Antibody Fv variants against a Streptosporangiales carrier domain-containing protein

This site on a carrier domain-containing protein from Streptosporangiales mixes charged and hydroxyl-bearing side chains with exposed tryptophan, leucine and proline. A binder must cover nonpolar surface while compensating polar groups for the water it displaces.

Target: MTAVPDPGPHADLRRWLIERVAVYLRRPPAEIDPTVKLRAYGLDSIHALSLCVDVEEAVGLLVEPTLAWDHPTIDDIAAHLADLLSGDRTGQGPADTD

Starting Fv: VH: QVQLQESGPGLVKPSETLSLTCTVSGFDMDDYSLHWVRQAPGKGLEWLGVILGDDDAFYNTPFTSRLTISVDTSKNQFSLKLSSVTAADTAVYYCARTNPRAFDHWGQGTLVTVSS VL: EIVLTQSPDFQSVTPKEKVTITCRASQSVSQSLHWYQQKPDQSPKLLIKHASTLESGIPSRFSGSGSGTDFTLTINSLEAEDAATYYCQQSLRVSRTFGQGTKLEIK

Structure prediction before any mutation:
């Protein structure tokens, strides 16, 4: 590898999402720019909904079917998922019944 | 320039189907979520539903049995059908898009009156 | 369903005054909260997106703040043209909801 990608926040989620989207688009992961809108790569609605299922299975979060429209880039989705995961842990504070 | 415009009959009889079309221009419909919102006279805004891509529509719970949203990409149009209307369905109907999550463009709205 | 409750329902205001409108969500919406202005017989107009981001073309006297359940729209120095109804709206869920609206009138 000739360049180290900026790890930025949520690097593990970003990497996972790149690999999933690369499968859907039938492209190498190296061609997937996490700052580019998924719709610009031609991600169709079937695969956008499949991504919601994959996210649910991988991270245990329910996400809205509008995920890829509301959070158009991989970086946007990663930030959203990280926020939900942080809120999920915070929502289990002392007042919760868990 | 991004534009959305509603069209359809302004008067619909009770128990019939309200049918509206939104014609869009200046953007690719596949890249945005496309929504219907209504406003009864003197009342607030009520979200009705969204369509994603070709056929993936999601509806506000009270409307799931009566509402159909569809798209015709070849005509740059998406449509609303609301069956079994009553006077309570009298409202201004707006089409709108999100970018990405906020409604950044709205149609001008069309008043639909449900009356005998 | 996420219920958004605005306060006040109505306010009579004088030009140049600072105006504050609040929106309280029944559960956290993080920063997925947006503000719209609607004048009589017009479509809503986006003012503030993502709690605090000013939409392009909107005067800088408008600002938004908050996260989670408590949000505020501020008009720093009211202009006569700002007489309108203001709505908050959440986009955390596919089922979008709006606040009931806040009507501002000029004294």
């Amino acid at each position: 590898m000739t360049a180290v990608p900026d790890p930025g926040p949520h690097a593990d989620l970003r990497r996972w999402l790149i690999e999933r989207v690369a499968v859907y688009l039938r492209r190498p992961p190296a061609e997937i720019d996490p700052t580019v809108k998924l719709r610009a790569y031609g991600l169709d609605s079937i695969h956008a909904l499949s991504l919601c299922v994959d996210v649910e299975e991988a991270v245990g979060l329910l996400v809205e079917p509008t995920l890829a429209w509301d959070h158009p880039t991989i970086d946007d989705i990663a930030a959203h998922l990280a926020d939900l995961l942080s809120g999920d842990r915070t929502g289990q504070g002392p007042a919760d019944t868990d | 320039q991004v534009q959305l415009q509603e069209s359809g009959p302004g008067l619909v009889k009770p128990s019939e189907t309200l049918s509206l079309t939104c014609t869009v221009s200046g953007f690719d419909m596949d890249d945005y979520s496309l929504h219907w919102v209504r406003q009864a006279p003197g009342k607030g805004l009520e979200w009705l539903g969204v369509i994603l891509g070709d056929d993936d529509a999601f509806y506000n719970t009270p409307f799931t049995s009566r509402l159909t949203i569809s798209v015709d990409t070849s005509k740059n149009q998406f449509s609303l059908k609301l069956s079994s209307v009553t006077a309570a369905d009298t409202a201004v109907y707006y089409c709108a898009r999100t970018n990405p999550r906020a409604f950044d463009h709205w149609g001008q709205g069309t008043l639909v009156t449900v009356s005998s | 369903e996420i219920v958004l409750t605005q306060s006040p329902d109505f306010q009579s205001v004088t030009p140049k005054e600072k105006v504050t409108i609040t929106c309280r969500a029944s559960q956290s919406v993080s920063q997925s909260l947006h503000w719209y202005q609607q004048k009589p017989d017009q479509s809503p107009k986006l003012l503030i997106k993502h709690a605090s981001t000013l939409e392009s073309g909107i005067p800088s006297r408008f600002s938004g703040s908050g996260s989670g359940t408590d949000f505020t729209l501020t008009i720093n120095s009211l202009e006569a043209e700002d007489a309108a109804t203001y709505y908050c709206q959440q986009s955390l869920r596919v089922s979008r909801t709006f606040g009931q609206g806040t009507k501002l009138e000029i004294k």

All structures and binding effects described here are computed, not measured. Numbering runs sequentially along each chain. Binder residues carry the prefix VH or VL, and unprefixed residues belong to the target. Each candidate is built from and compared with the incumbent, the best design so far.

The first candidate is VH D30A/D56L. VH D30 hydrogen-bonds through its backbone to R39 and W69, while VH D56 bonds to S45 and lies against L49. Predicted affinity increases, and the candidate becomes the incumbent. Alanine keeps the backbone bonds and leucine contacts S45 and L49, although VH S33 leaves W69. Leucine plausibly suits nonpolar L49 better than a carboxylate does, but neither replacement is tested alone.

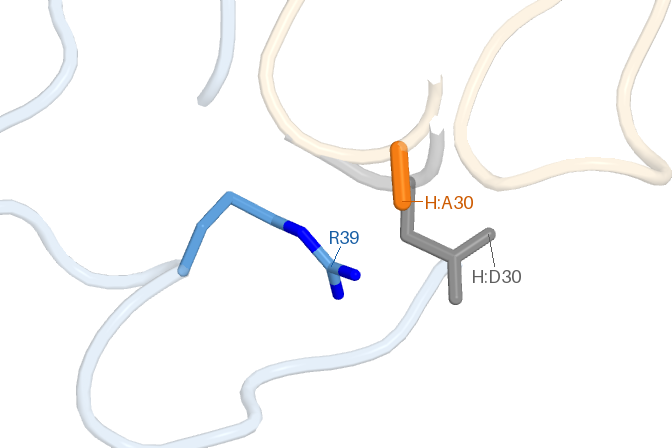
VH D30A beside R39, with the old side chain gray, the new one orange and target residues blue. The close-ups each come from a single predicted structure, whose polar contacts are dashed; a bond that most other predictions lack is treated as absent in the text.

VH L52T replaces a leucine resting against T66 and W69. It is expected to hurt and is set aside. Threonine touches both residues, but the pose shifts: VH D54 gains contacts while others lapse, including that between VH L56 and L49. The longer leucine may seat this loop better.

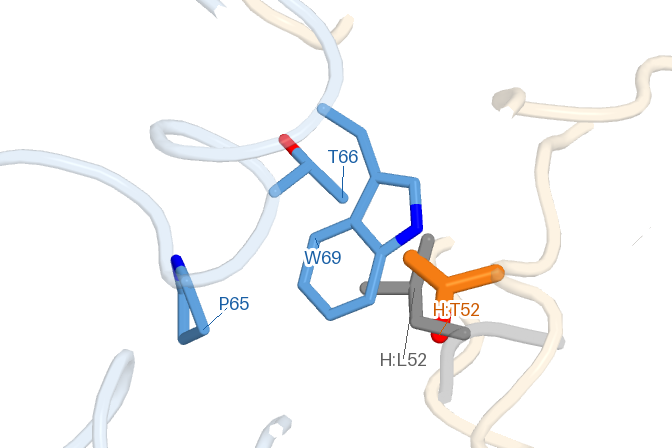
VH L52T with P65, T66 and W69.

VL S95P changes a CDR-L3 serine with no stable target contact. Predicted affinity increases, and proline is carried forward. It makes no stable contact either, but in a shifted pose VL R93 bonds to the L62 backbone and VL V94 leaves P65 and T66. Proline probably acts indirectly by restricting the loop's shape.

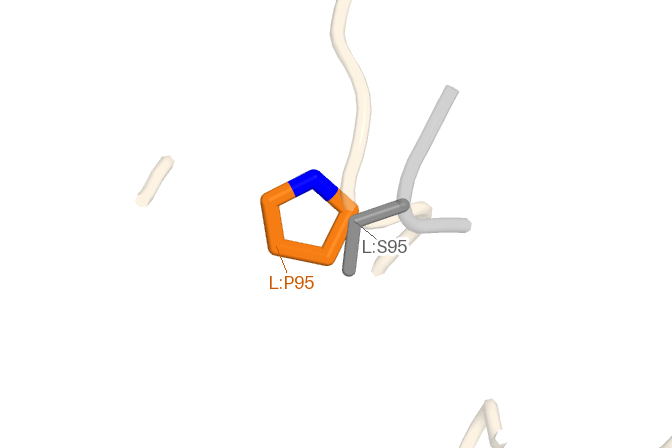
VL S95P, with no target residue near enough to show.

VL Q27H alters a CDR-L1 glutamine that lacks a consistent target partner. Predicted affinity is essentially unchanged, so the incumbent stays. Histidine also finds no lasting partner, which likely explains the indifference.

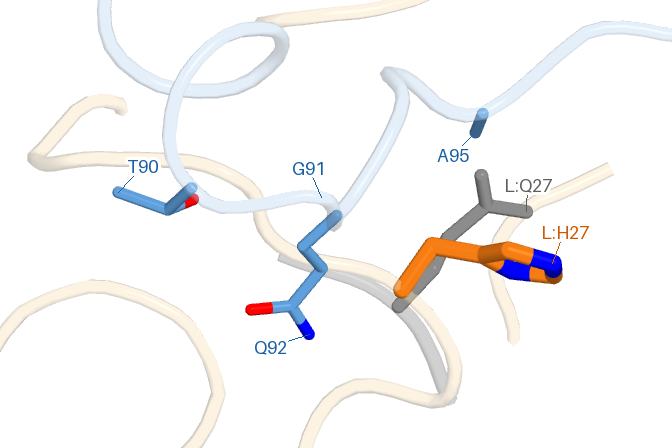
VL Q27H with T90, G91, Q92 and A95.

VH P100A removes a CDR-H3 ring that sits against D70 and P72. Predicted affinity decreases sharply, and proline stays. Alanine only grazes W69 and D70, and neighboring VH R101 loses its bond to the D70 backbone. The ring may both supply contact surface and position the arginine.

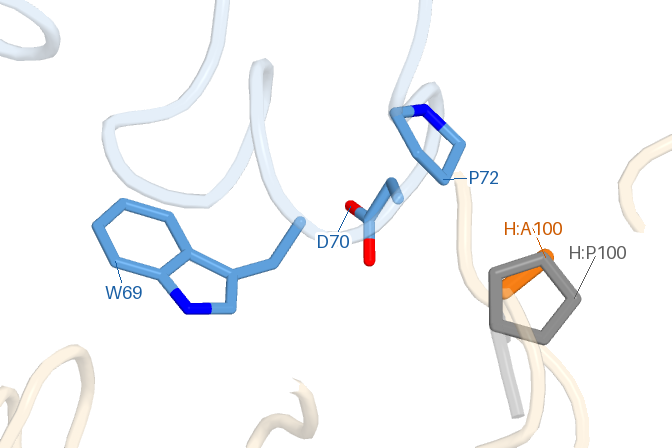
VH P100A with W69, D70 and P72.

The next candidate combines VH L56I with VL V94P. The leucine contacts S45 and L49, while the valine touches E64 and bonds to it through its backbone. The pair is expected to hurt greatly and is dropped. In a shifted pose, isoleucine misses L49, proline lacks the backbone bond, and VL R93 releases L62 and E64, despite new packing elsewhere. Proline's lack of an amide hydrogen is a plausible cause, though the two effects are not separated.

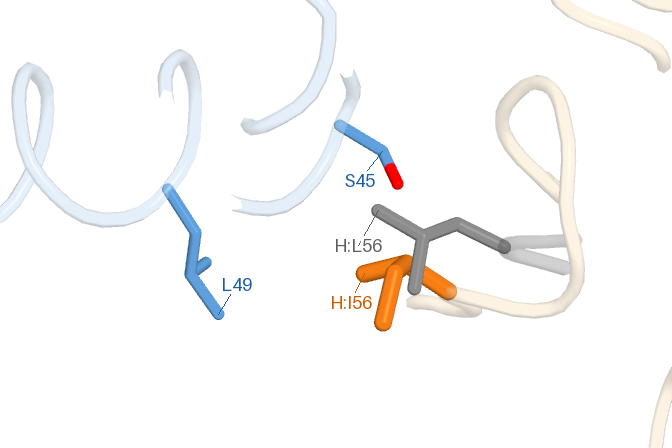
VH L56I beside S45 and L49.

VL R96K exchanges an arginine that hydrogen-bonds to T66 and forms a salt bridge with D70. Predicted affinity decreases, so arginine remains. Lysine preserves only the salt bridge, suggesting that the broader guanidinium group serves two partners better than a single amine can.

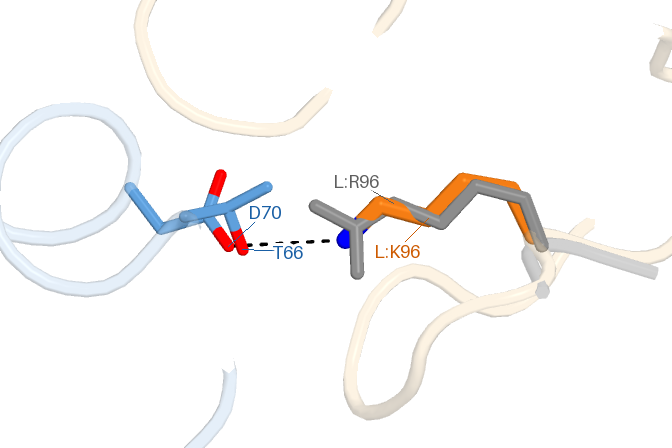
VL R96K with T66 and D70.

VL V94N puts an amide in place of the valine against E64. The replacement is expected to help and joins the incumbent. Asparagine retains the packing and backbone bond to E64 and adds a hydrogen bond to T66, the likely source of the gain.

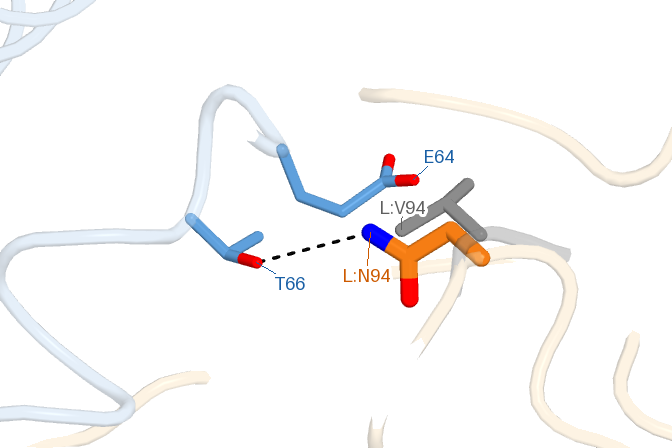
VL V94N with E64 and T66.

VH P100A is tried on this updated incumbent, where proline still meets D70 and P72. Predicted affinity again decreases steeply, and alanine is rejected. It reaches P72 this time, but the D70 packing and the VH R101 bond to that backbone disappear, while VL N94 trades T66 for E64. Loosening around D70 appears to be the common problem.

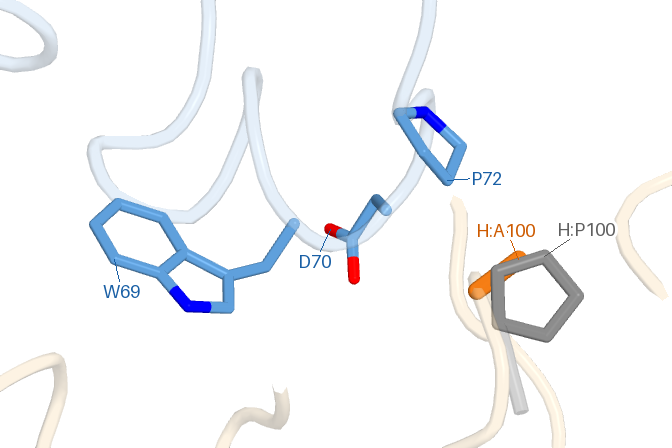
VH P100A near W69, D70 and P72.

VH L56I/P100I changes both the leucine on S45 and L49 and the proline on D70 and P72. The combination is expected to hurt severely and is not kept. VH I56 holds both partners, whereas VH I100 holds only P72, and VL R93 stops packing against E64. The contacts point toward the loss of proline without establishing it as the cause.

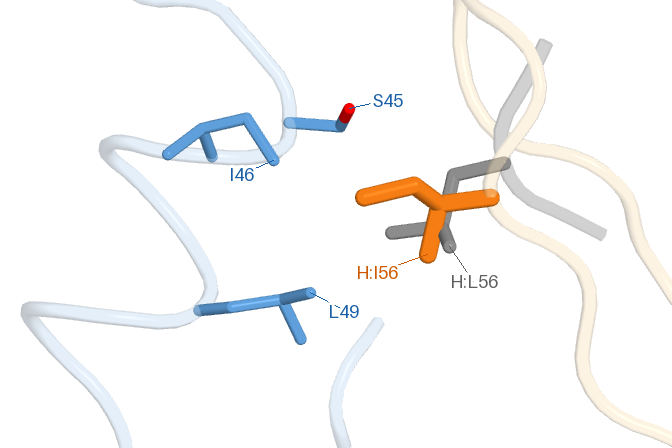
VH L56I with S45, I46 and L49.

VH R101F replaces an arginine that lies against D70 and H71, hydrogen-bonding to H71 and the D70 backbone. Predicted affinity decreases greatly, leaving the incumbent in place. No reliable pose emerges, so the new contacts are unknown. Phenylalanine presumably suffers from having neither positive charge nor side-chain hydrogen-bond donors.

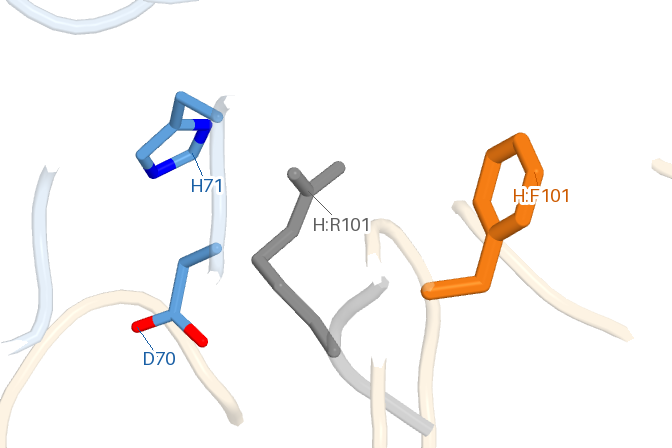
VH R101F with D70 and H71.

VH D54T removes an aspartate that touches and hydrogen-bonds to S45 but lies near the similarly charged D44. It is expected to make little difference and is not adopted. Threonine has no persistent contact, so relief from repulsion may offset the lost bonds.

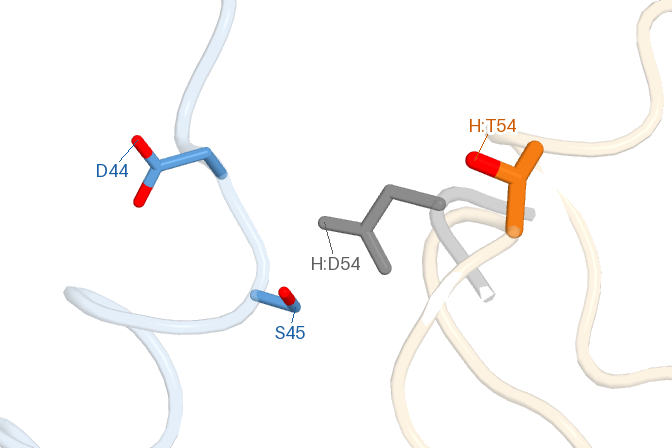
VH D54T near D44 and S45.

VH P100I alone now replaces the proline against D70 and P72. A large decrease in predicted affinity rules it out. Isoleucine retains only P72, and VL R93 loses its packing and salt bridge with E64. This replacement could by itself account for the result of VH L56I/P100I. Since smaller and larger side chains both fare badly, ring geometry probably matters more than bulk.

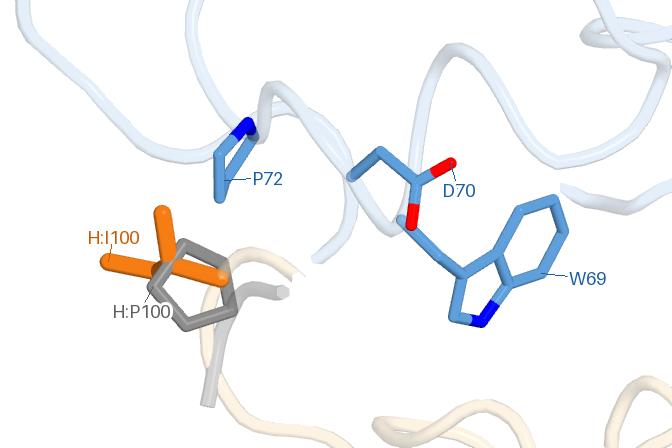
VH P100I with W69, D70 and P72.

VH L52K/F58K introduces lysines where leucine meets W69 and phenylalanine meets P65. Predicted affinity decreases markedly, and both are discarded. The complex cannot be modelled with confidence. Placing charges against nonpolar surface is probably costly, but neither lysine can be singled out.

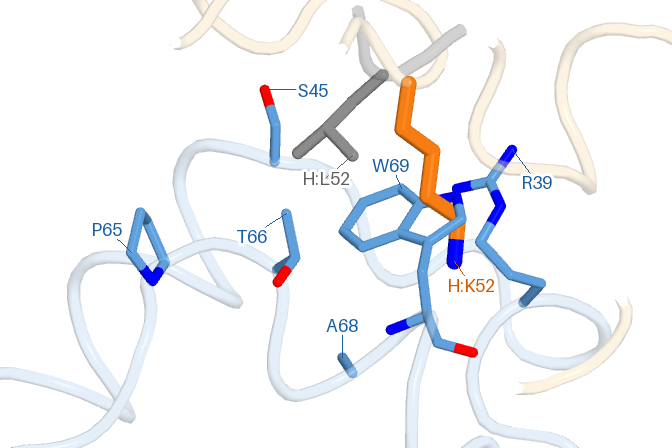
VH L52K laid onto the earlier design's pose, with nearby residues including P65, T66 and W69.

VH D54H/F58W changes the aspartate bonded to S45 and the phenylalanine on P65. The pair is expected to hurt, and the incumbent stands. Histidine makes no lasting contact, while tryptophan still meets P65. Because VH D54T tolerates losing S45, the bulkier tryptophan is a suspect, though histidine may carry its own cost.

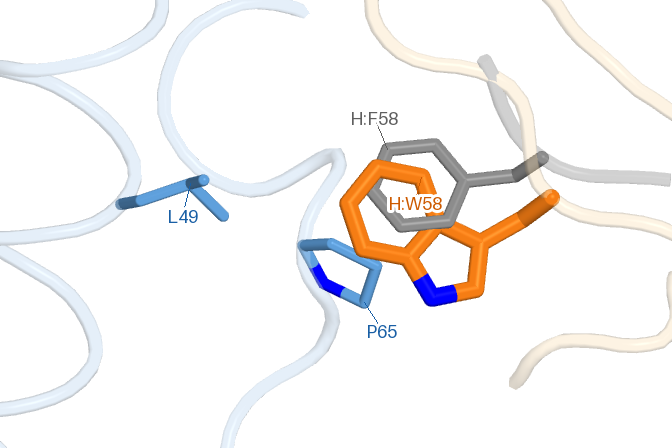
VH F58W beside L49 and P65.

VH S33G/F58L shrinks a serine that touches W69 in this incumbent, along with the phenylalanine on P65. Predicted affinity increases, and both replacements are kept. Glycine only brushes W69, leucine lightly meets P65 and T66, and VL N94 gains another bond to E64. Smaller residues may let the interface settle, but the contacts neither clearly explain the gain nor apportion it.

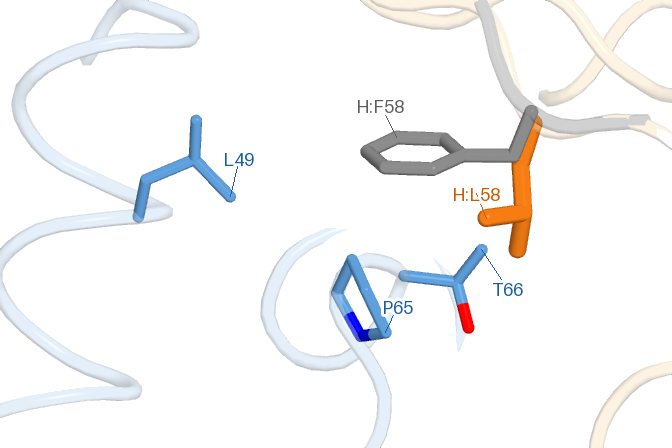
VH F58L with L49, P65 and T66.

This candidate is the best overall, with predicted affinity far above that of the start. It carries VH D30A/S33G/D56L/F58L and VL V94N/S95P.

Final Fv: VH: QVQLQESGPGLVKPSETLSLTCTVSGFDMADYGLHWVRQAPGKGLEWLGVILGDDLALYNTPFTSRLTISVDTSKNQFSLKLSSVTAADTAVYYCARTNPRAFDHWGQGTLVTVSS VL: EIVLTQSPDFQSVTPKEKVTITCRASQSVSQSLHWYQQKPDQSPKLLIKHASTLESGIPSRFSGSGSGTDFTLTINSLEAEDAATYYCQQSLRNPRTFGQGTKLEIK

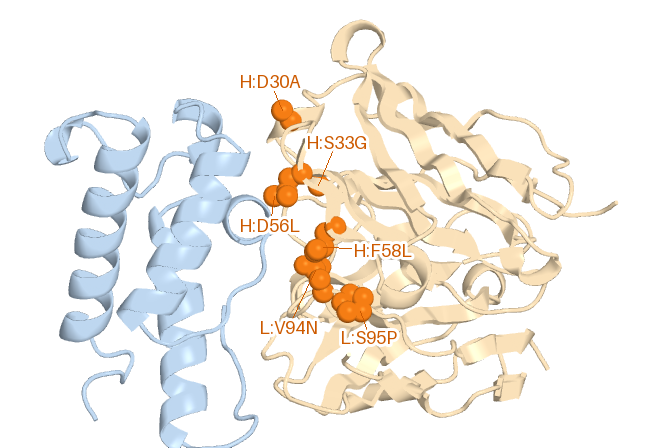
The final complex, with the target pale blue, the binder pale orange and side chains that differ from the start as orange spheres.

The predictions favor a binder organized around D70, with proline at VH 100 against D70 and P72, and arginines at VH 101 and VL 96 supplying charge and hydrogen bonds. Around E64 and T66, they favor asparagine at VL 94, flanked by the salt-bridging VL R93 and a proline at VL 95. Leucines at VH 52 and VH 56 cover W69 and L49, while VH D31 pairs with R39 and VH D55 bonds to S45. VH 30 contributes through its backbone, and glycine at VH 33 with leucine at VH 58 is favored as a pair.

The predictions argue most strongly against replacing VH P100 or VH R101, and also against threonine at VH 52 or lysine at VL 96. On evidence from paired replacements only, they also discourage lysines on the nonpolar patch, tryptophan at VH 58, and proline at VL 94, where the backbone bonds to E64.